Substitutions in a minibinder against a Sutterella flavodoxin-like protein

The target was a flavodoxin-like fold domain-containing protein from Sutterella sp., possibly represented by a single domain.

Target sequence: MLSGRYTVEKHFPVRLRASKNDFNDWNLMPQILFVQSTPPTTNTRDEHGTIARKMARKLKEAVRGRGAHVVDRDIATRPPCLVDAYWKDAARRHAAERTAAQKSRLRESDELVDEVLLSDVIVVTCPEYGYGTPAPLNAWLDNLVRPGCTYTVNERNPDVVYGLLHNKKVVVLMSGEDEKQDKAGEAIRKRFSDLGVRNFELVKMKLAPQDDPDIRQQKWDQTQNRILTVAKGIQSRWGRAA

Starting binder, 76 residues: MSIELDIDPGFDTLEEVFLAAVADVLQQGSPDGIEIVDALVEFFREHGVDERWLEVHRRRFEPENEARRALRRRRR

The two are predicted to dock like this:
């Protein structure tokens, strides 16, 4: 049933066409999920976490001023539970066959998946410390790996897996050291790509310990302009008919 | 008197087909959009699409379809 003509319901006289050109041409108020992977703190020792949160605040204010519906998820203060073999067995079982204990074990994951599926854009804050993706963010991502909800298998060839987040934009807001290679950003992109995300944008503010206040201000001004451009791009895709 | 769905070639998943069909419902602006999407949900559920996935996406589109129904009722 991936092409051809089908009678869906005999009650309503309507002709519909499913075309890949119409696939993401929705004129809806955008729903944007903000995933905070750094704790709310005034501790100056966590400069990159503080900057990542400031970047998220700036983007959030910009998209709300343009009519977006914002949902917040704080995974730093309340990290998701780690997945284990029991969780994986429950997730792979057909939903109608799950025991009450298995349903209960998946409840947090269900909530996180619902938030992502309802959203058009997912914004993730991530301080970058040179050693890859923060543990709370990995736990959050692991809880999203749900058969039928965020990926599916090809019926003709079960070895072929399709990600189901293909209609979503991911924005990663990152602050980190001035390094030549962005391993954390590449890892996050890969995790989302495995779930079908094709529209991925990384905004990273790079700081060096020796940057004086004027250089820091210039870098923030550039980052802020980049964030405002991201917000405008979200508006033009979901805020107006093309 | 039926909902007919023409599916162009090139889709990889039934979930993509569903989203494209709903996009067409929204573009047509029918005041019956809620009923049409509900029929699509049942049709795709019967063809193996996950119920959680379908329900979340039904909820995503419901406010827009309800608004269009209200506008149609006010036309004179």
């Amino acid at each position: 049933m991936l092409s051809g003509r089908y009678t869906v319901e005999k009650h309503f006289p309507v002709r519909l066409r499913a075309s890949k050109n119409d696939f993401n041409d929705w004129n809806l108020m955008p729903q944007i999920l903000f995933v905070q992977s750094t704790p709310p703190t005034t501790n100056t020792r966590d400069e990159h976490g503080t900057i990542a949160r400031k970047m998220a605040r700036k983007l959030k204010e910009a998209v709300r001023g343009r009519g977006a519906h914002v949902v917040d998820r704080d995974i730093a203060t309340r990290p998701p539970c780690l997945v284990d073999a029991y969780w994986k067995d429950a997730a792979r079982r057909h939903a109608a066959e799950r025991t009450a204990a298995q349903k209960s074990r998946l409840r947090e994951s269900d909530e996180l998946v619902d938030e992502v599926l309802l959203s058009d854009v997912i914004v993730v804050t991530c301080p970058e410390y040179g050693y890859g993706t923060p543990a709370p963010l990995n736990a959050w991502l692991d809880n999203l790996v749900r058969p039928g909800c965020t990926y599916t298998v090809n019926e003709r060839n079960p070895d072929v897996v399709y990600g189901l987040l293909h209609n979503k934009k991911v924005v990663v807001l990152m602050s980190g050291e001035d390094e030549k290679q962005d391993k954390a950003g590449e890892a996050i992109r890969k995790r989302f790509s495995d779930l079908g995300v094709r529209n991925f944008e990384l905004v990273k503010m790079k700081l060096a310990p020796q940057d004086d206040p004027d250089i820091r201000q210039q870098k923030w001004d550039q980052t802020q302009n980049r964030i405002l451009t991201v917000a405008k791009g979200i508006q033009s895709r979901w805020g107006r008919a093309a | 008197m039926s909902i007919e769905l023409d599916i162009d070639p090139g889709f990889d998943t039934l979930e993509e087909v569903f989203l494209a069909a709903v996009a067409d419902v929204l573009q047509q602006g029918s005041p019956d959009g809620i009923e049409i999407v509900d029929a699509l949900v049942e049709f795709f559920r019967e063809h193996g699409v996950d119920e959680r996935w379908l329900e979340v996406h039904r909820r995503r589109f419901e406010p827009e379809n309800e608004a269009r129904r209200a506008l149609r009722r006010r036309r004179r």

The site comprised the target's N-terminal strands and a neighboring surface that included Asp110, Asp114, Leu117 and Leu118. The binder's strand paired with the former, and its third helix lay against the latter. All structures and binding effects were model predictions, and experiments might show otherwise. Each design was compared with the best so far, called the parent sequence.

1. With D8R, T13G, A23K and V25A, predicted affinity fell sharply, and no reliable pose emerged. Binder Asp8 had formed a salt bridge with target Arg17, while Thr13 and Val25 had touched target Tyr162 and Leu16. Ala23 had been peripheral. The smaller side chains may have sacrificed packing, but no single cause could be isolated.

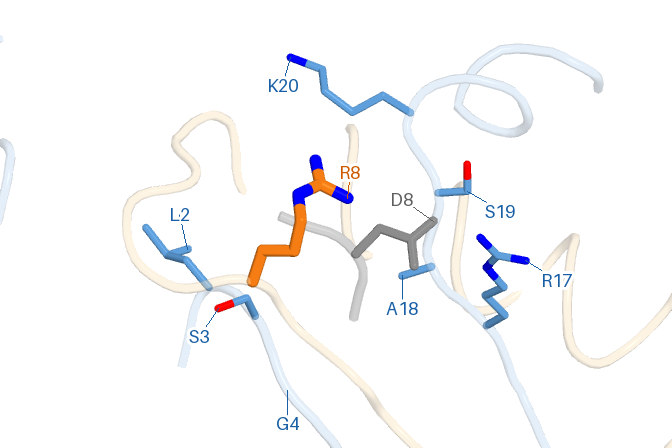
D8R overlaid on the parent pose near target Arg17 and Ser19, with the old side chain gray, the new orange and target residues blue. In every panel, a dashed line is a polar contact in that particular model; the discussion ignores those that don't recur across predictions.

2. E4D and E15F were computed to be strongly unfavorable, leaving the binding mode uncertain. Glu4, on the binder's strand, had hydrogen-bonded to target Thr7, and Glu15, in the first helix, had met target Leu164. Aspartate may have been too short, or phenylalanine too bulky.

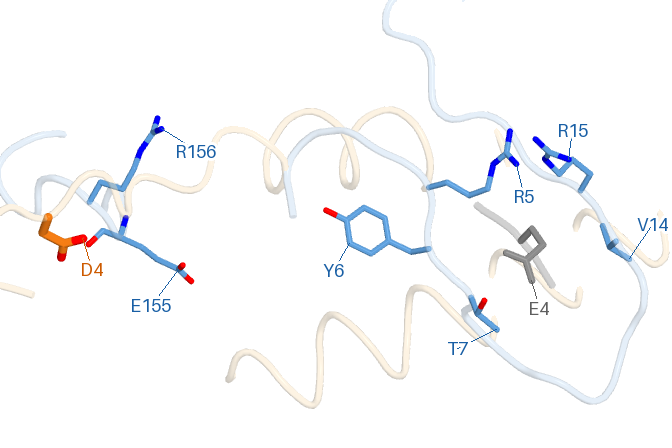
E4D overlaid on the parent pose near target Thr7 and Arg15.

3. Predicted affinity was lower with I7Y and D12E. Binder Tyr7 kept the isoleucine's contacts and added target Gly4 and Ala18, while Glu12 stayed against target Tyr162. However, binder Ile3 lost its backbone hydrogen bond to target Glu9, so the larger ring may have disturbed strand pairing.

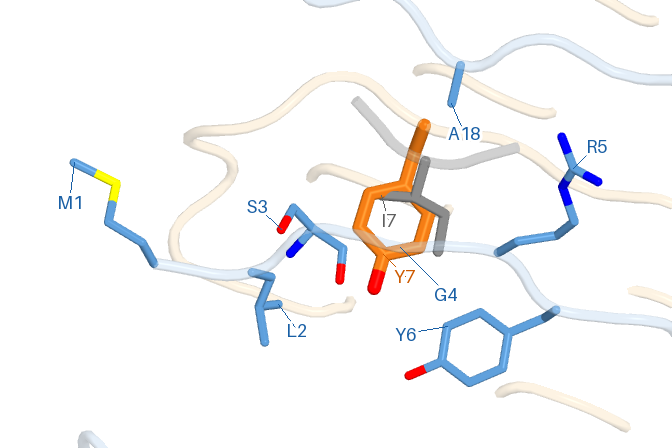
I7Y beside target Leu2, Tyr6 and Ala18.

4. F44G with R60Y was predicted to diminish binding severely, and the complex could not be modeled reliably. Binder Phe44 had covered target Met1, and Arg60 had formed a salt bridge with target Asp120 and hydrogen bonds to the target backbone. Glycine offers no side chain and tyrosine no positive charge, so either could have been costly.

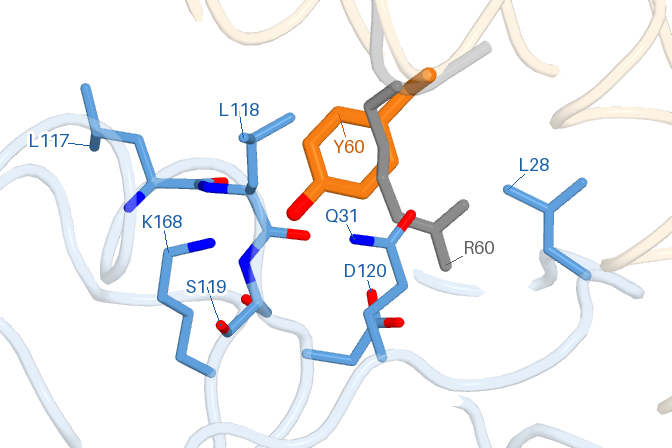
R60Y overlaid on the parent pose near target Leu118 and Asp120.

5. F11L and I36A gave much lower predicted affinity and no dependable pose. Phe11, in a binder loop, had rested against target Ala18, Ser19 and Lys20, and Ile36, in the second helix, against target Val14. Both replacements were smaller, possibly leaving gaps.

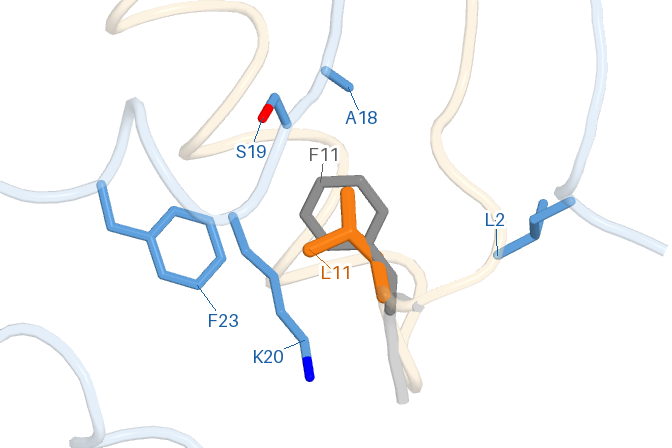
F11L near target Ala18, Ser19 and Lys20.

6. Under A20G and D50T, predicted affinity fell steeply, with the binder's placement unresolved. Binder Ala20 had touched target Ala18 and Phe23, and Asp50 had adjoined target Gly148. Glycine may have loosened the first helix, or threonine altered the loop before the third.

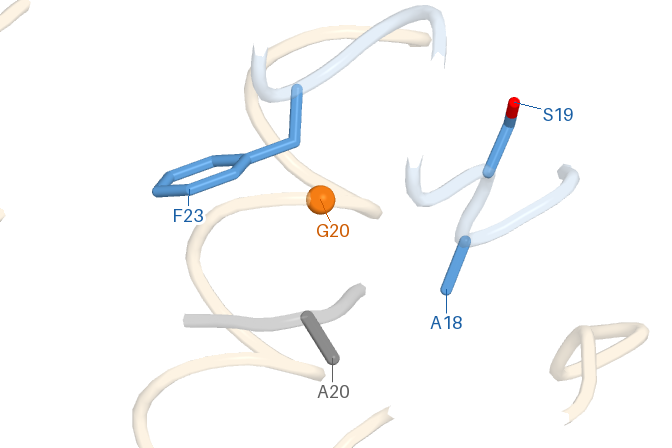
A20G near target Ala18 and Phe23.

7. The combination L5E, L26H, R52M and E64L was computed to be highly unfavorable and yielded no trustworthy pose. Binder Leu5 had lain against target Val8 and Leu16, a nonpolar setting poorly suited to glutamate. Methionine could not reproduce the salt bridges from binder Arg52 to target Asp110 and Asp114. Binder Glu64 had touched target Leu28, which Leu26 only grazed.

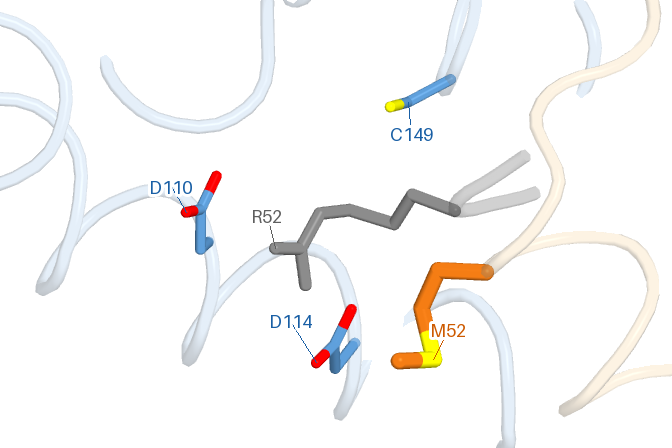
R52M overlaid on the parent pose near target Asp110 and Asp114.

8. I7L, F11M, Q27N and R52A were predicted to diminish binding, and the binder adopted a different pose. Its Leu7 left target Leu2, Ser3 and Tyr6, Met11 moved to target Tyr162, and previously peripheral position 27 reached target Leu117 and Cys149. Ala52 made no stable contact. Losing the arginine's salt bridges may have contributed, though the rearrangement obscured individual effects.

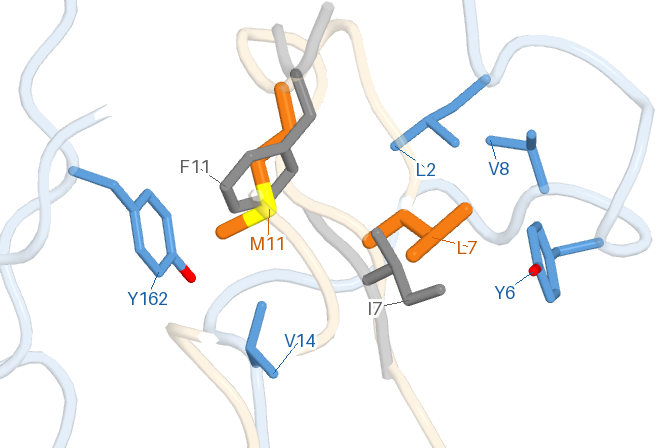
I7L and F11M, with the old binder overlaid on the new pose, near target Tyr6, Val14 and Tyr162.

9. Predicted affinity was far lower for I3F with E15T, and the pose was uncertain. Binder Ile3 had fitted among target Val8, Phe12 and Leu16, where a rigid ring might not. Threonine also shortened the binder side chain facing target Leu164.

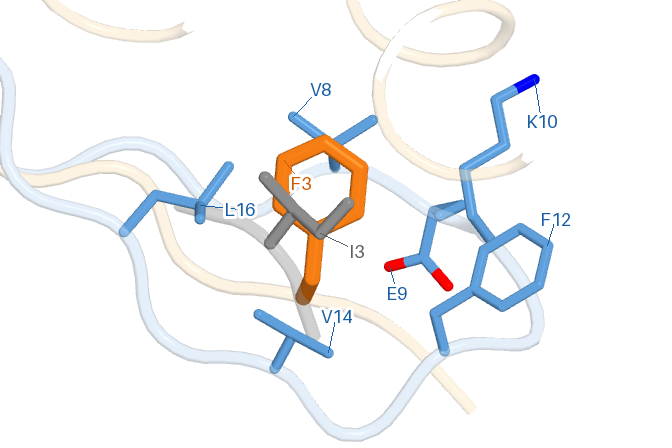
I3F near target Val8, Phe12 and Leu16.

10. With A21L and W53Y, predicted affinity rose. Binder Ala21 had scarcely reached target Ala18, whereas leucine contacted Leu16, Arg17 and Ala18, plausibly filling spare space. Binder Tyr53 retained the tryptophan's contacts with target Leu117 and Cys149 and added Leu164. This design became the parent sequence.

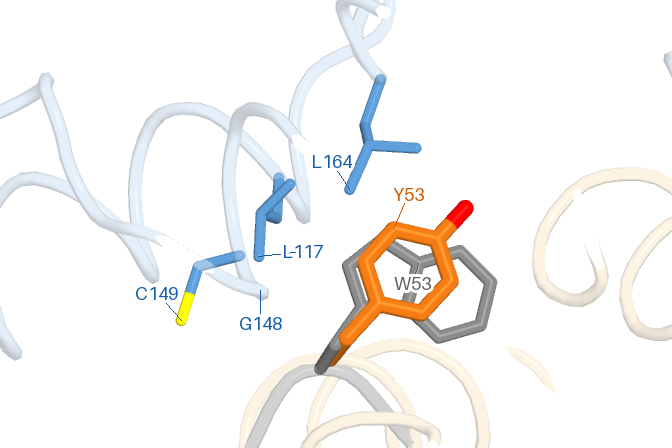
W53Y beside target Leu117, Cys149 and Leu164.

11. E15S and R59T were computed to be very unfavorable, with no convincing pose. Threonine could not sustain the salt bridge between binder Arg59 and target Asp114, and serine offered target Leu164 little surface. Each replacement of binder Glu15 had now accompanied a large predicted loss, though never on its own.

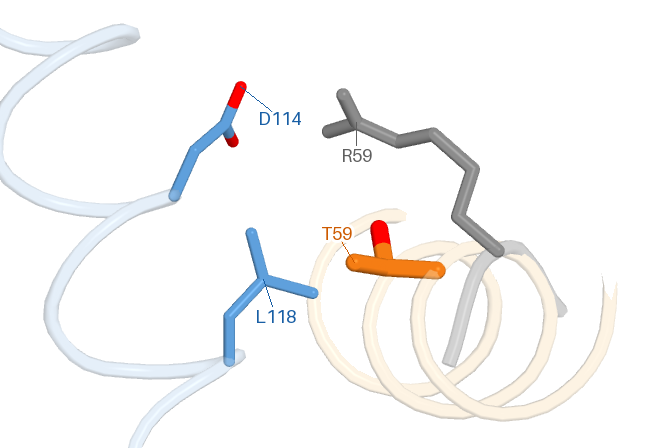
R59T overlaid on the parent pose near target Asp114 and Leu118.

12. Together, S2G, D8E, D12N and P63R were predicted to boost binding. Binder Pro63 had made no lasting contact, but arginine hydrogen-bonded to target Gln31 and the Leu118 backbone, and probably suited the helix better. Binder Glu8 kept the salt bridge to target Arg17 and added a hydrogen bond to Ser19. Asn12 remained against target Tyr162, while Gly2 only brushed the target strands. All four were carried forward.

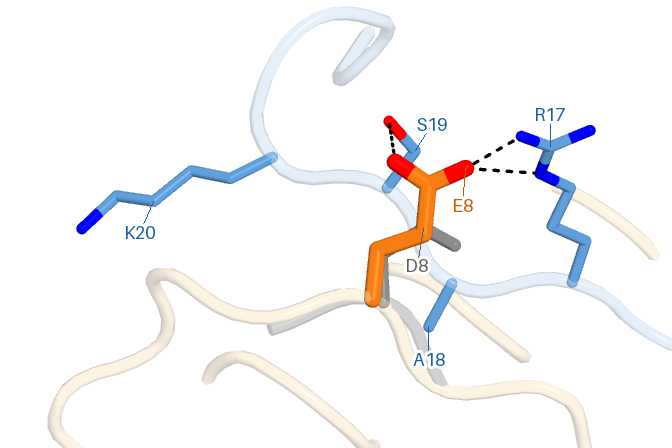
D8E beside target Arg17 and Ser19.

13. Predicted affinity was essentially unchanged by E4H and A20E. Binder His4 preserved backbone pairing with target Val14 and Leu16 and gained a hydrogen bond to Thr7. Binder Glu20 kept target Ala18 but lost Phe23. Gains and losses may have canceled, and the parent sequence was retained.

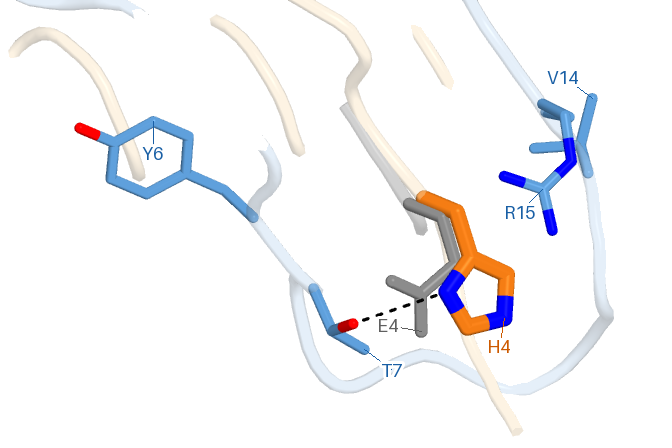
E4H beside target Thr7 and Arg15.

14. E4H paired with V17L was computed to be about neutral. Binder His4 again bonded to target Thr7, and Leu17 touched target Leu2 as valine had. Position 4 thus appeared not to require a negative charge. Neither substitution was kept.

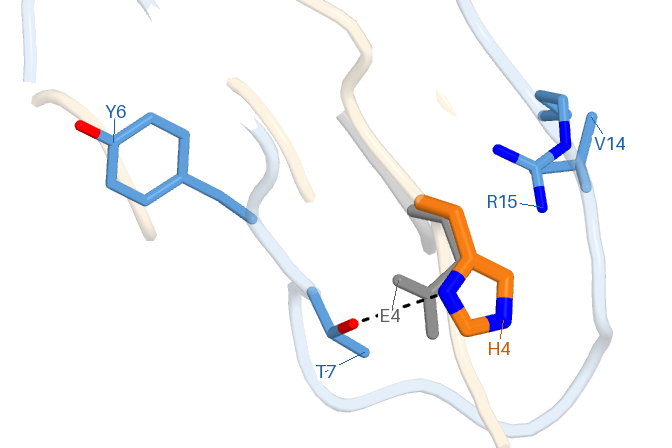
E4H near target Tyr6, Thr7 and Val14.

15. For D24A with V56A, predicted affinity was higher. Binder Ala24 gave up a hydrogen bond to the target Arg17 backbone, and Ala56 lost target Asp114 while keeping Leu117 and Leu118. Elsewhere, binder Arg63 gained a salt bridge to target Asp120, and Ala67 reached target Met29. Alanine favors helices and may have let the third helix settle differently, although the local contacts did not explain the gain. This became the parent sequence.

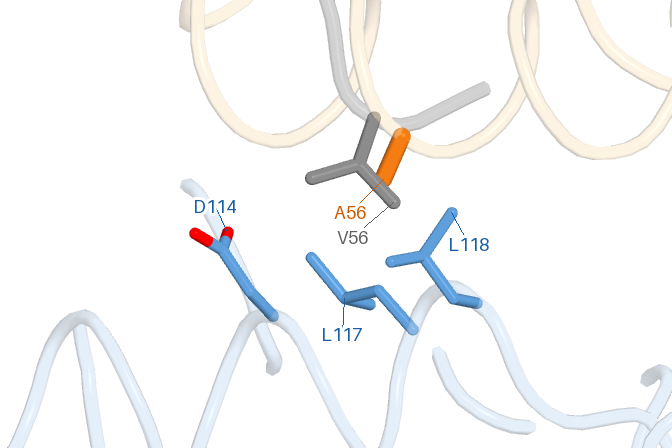
V56A beside target Asp114, Leu117 and Leu118.

16. E8K and R75M left predicted affinity about level and were not adopted. Binder Lys8 replaced the salt bridge to target Arg17 with a like-charge approach but kept its backbone bond to Ala18. Met75 lost the arginine's marginal contact with target Ala242. The salt bridge therefore seemed dispensable here, suggesting that charge reversal alone might not explain design 1.

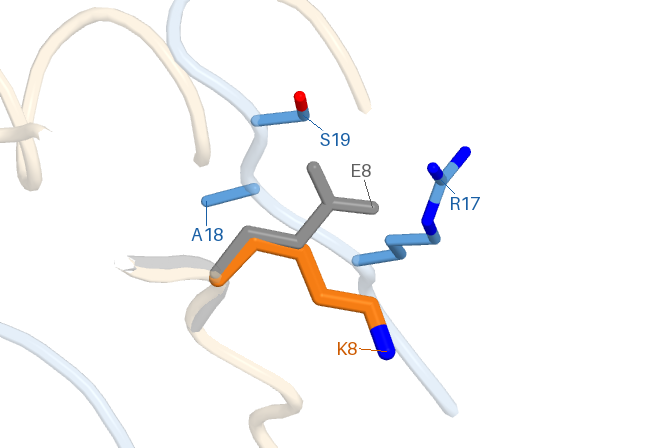
E8K beside target Arg17, Ala18 and Ser19.

Design 15 was the best overall, with a confidently modeled interface and far higher predicted affinity than the starting binder. It carried S2G, D8E, D12N, A21L, D24A, W53Y, V56A and P63R.

Final sequence: MGIELDIEPGFNTLEEVFLALVAAVLQQGSPDGIEIVDALVEFFREHGVDERYLEAHRRRFERENEARRALRRRRR

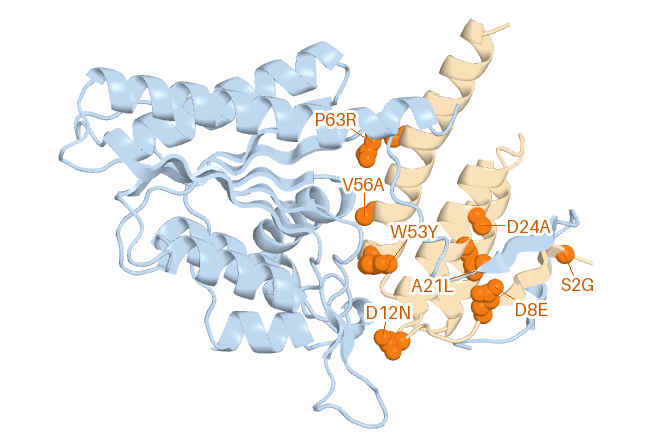
The final complex, with the target pale blue, the binder pale orange and side chains differing from the start as orange spheres.

The predictions favored a binder strand paired with the target backbone, with aliphatic Ile3, Leu5 and Ile7 against target Tyr6, Val8, Phe12 and Leu16. They also favored nonpolar support from binder Phe11 and Leu21 near target Ala18, Ile36 near Val14, and Phe44 near Met1. In the third helix, the preferred pattern was arginine at 52 facing target Asp110 and Asp114, arginines at 60 and 63 facing Asp120, tyrosine at 53 near Leu164, and alanine at 56 against Leu117 and Leu118. Binder position 4 tolerated histidine, and position 8 tolerated either charge.

Since substitutions were never tested singly, the cautions were tentative. The predictions argued against aromatic rings at binder positions 3 and 7, charge at 5, smaller side chains at 11, 36 and 44, glycine within helices, and replacing Glu15 or the arginines at 52, 59 and 60.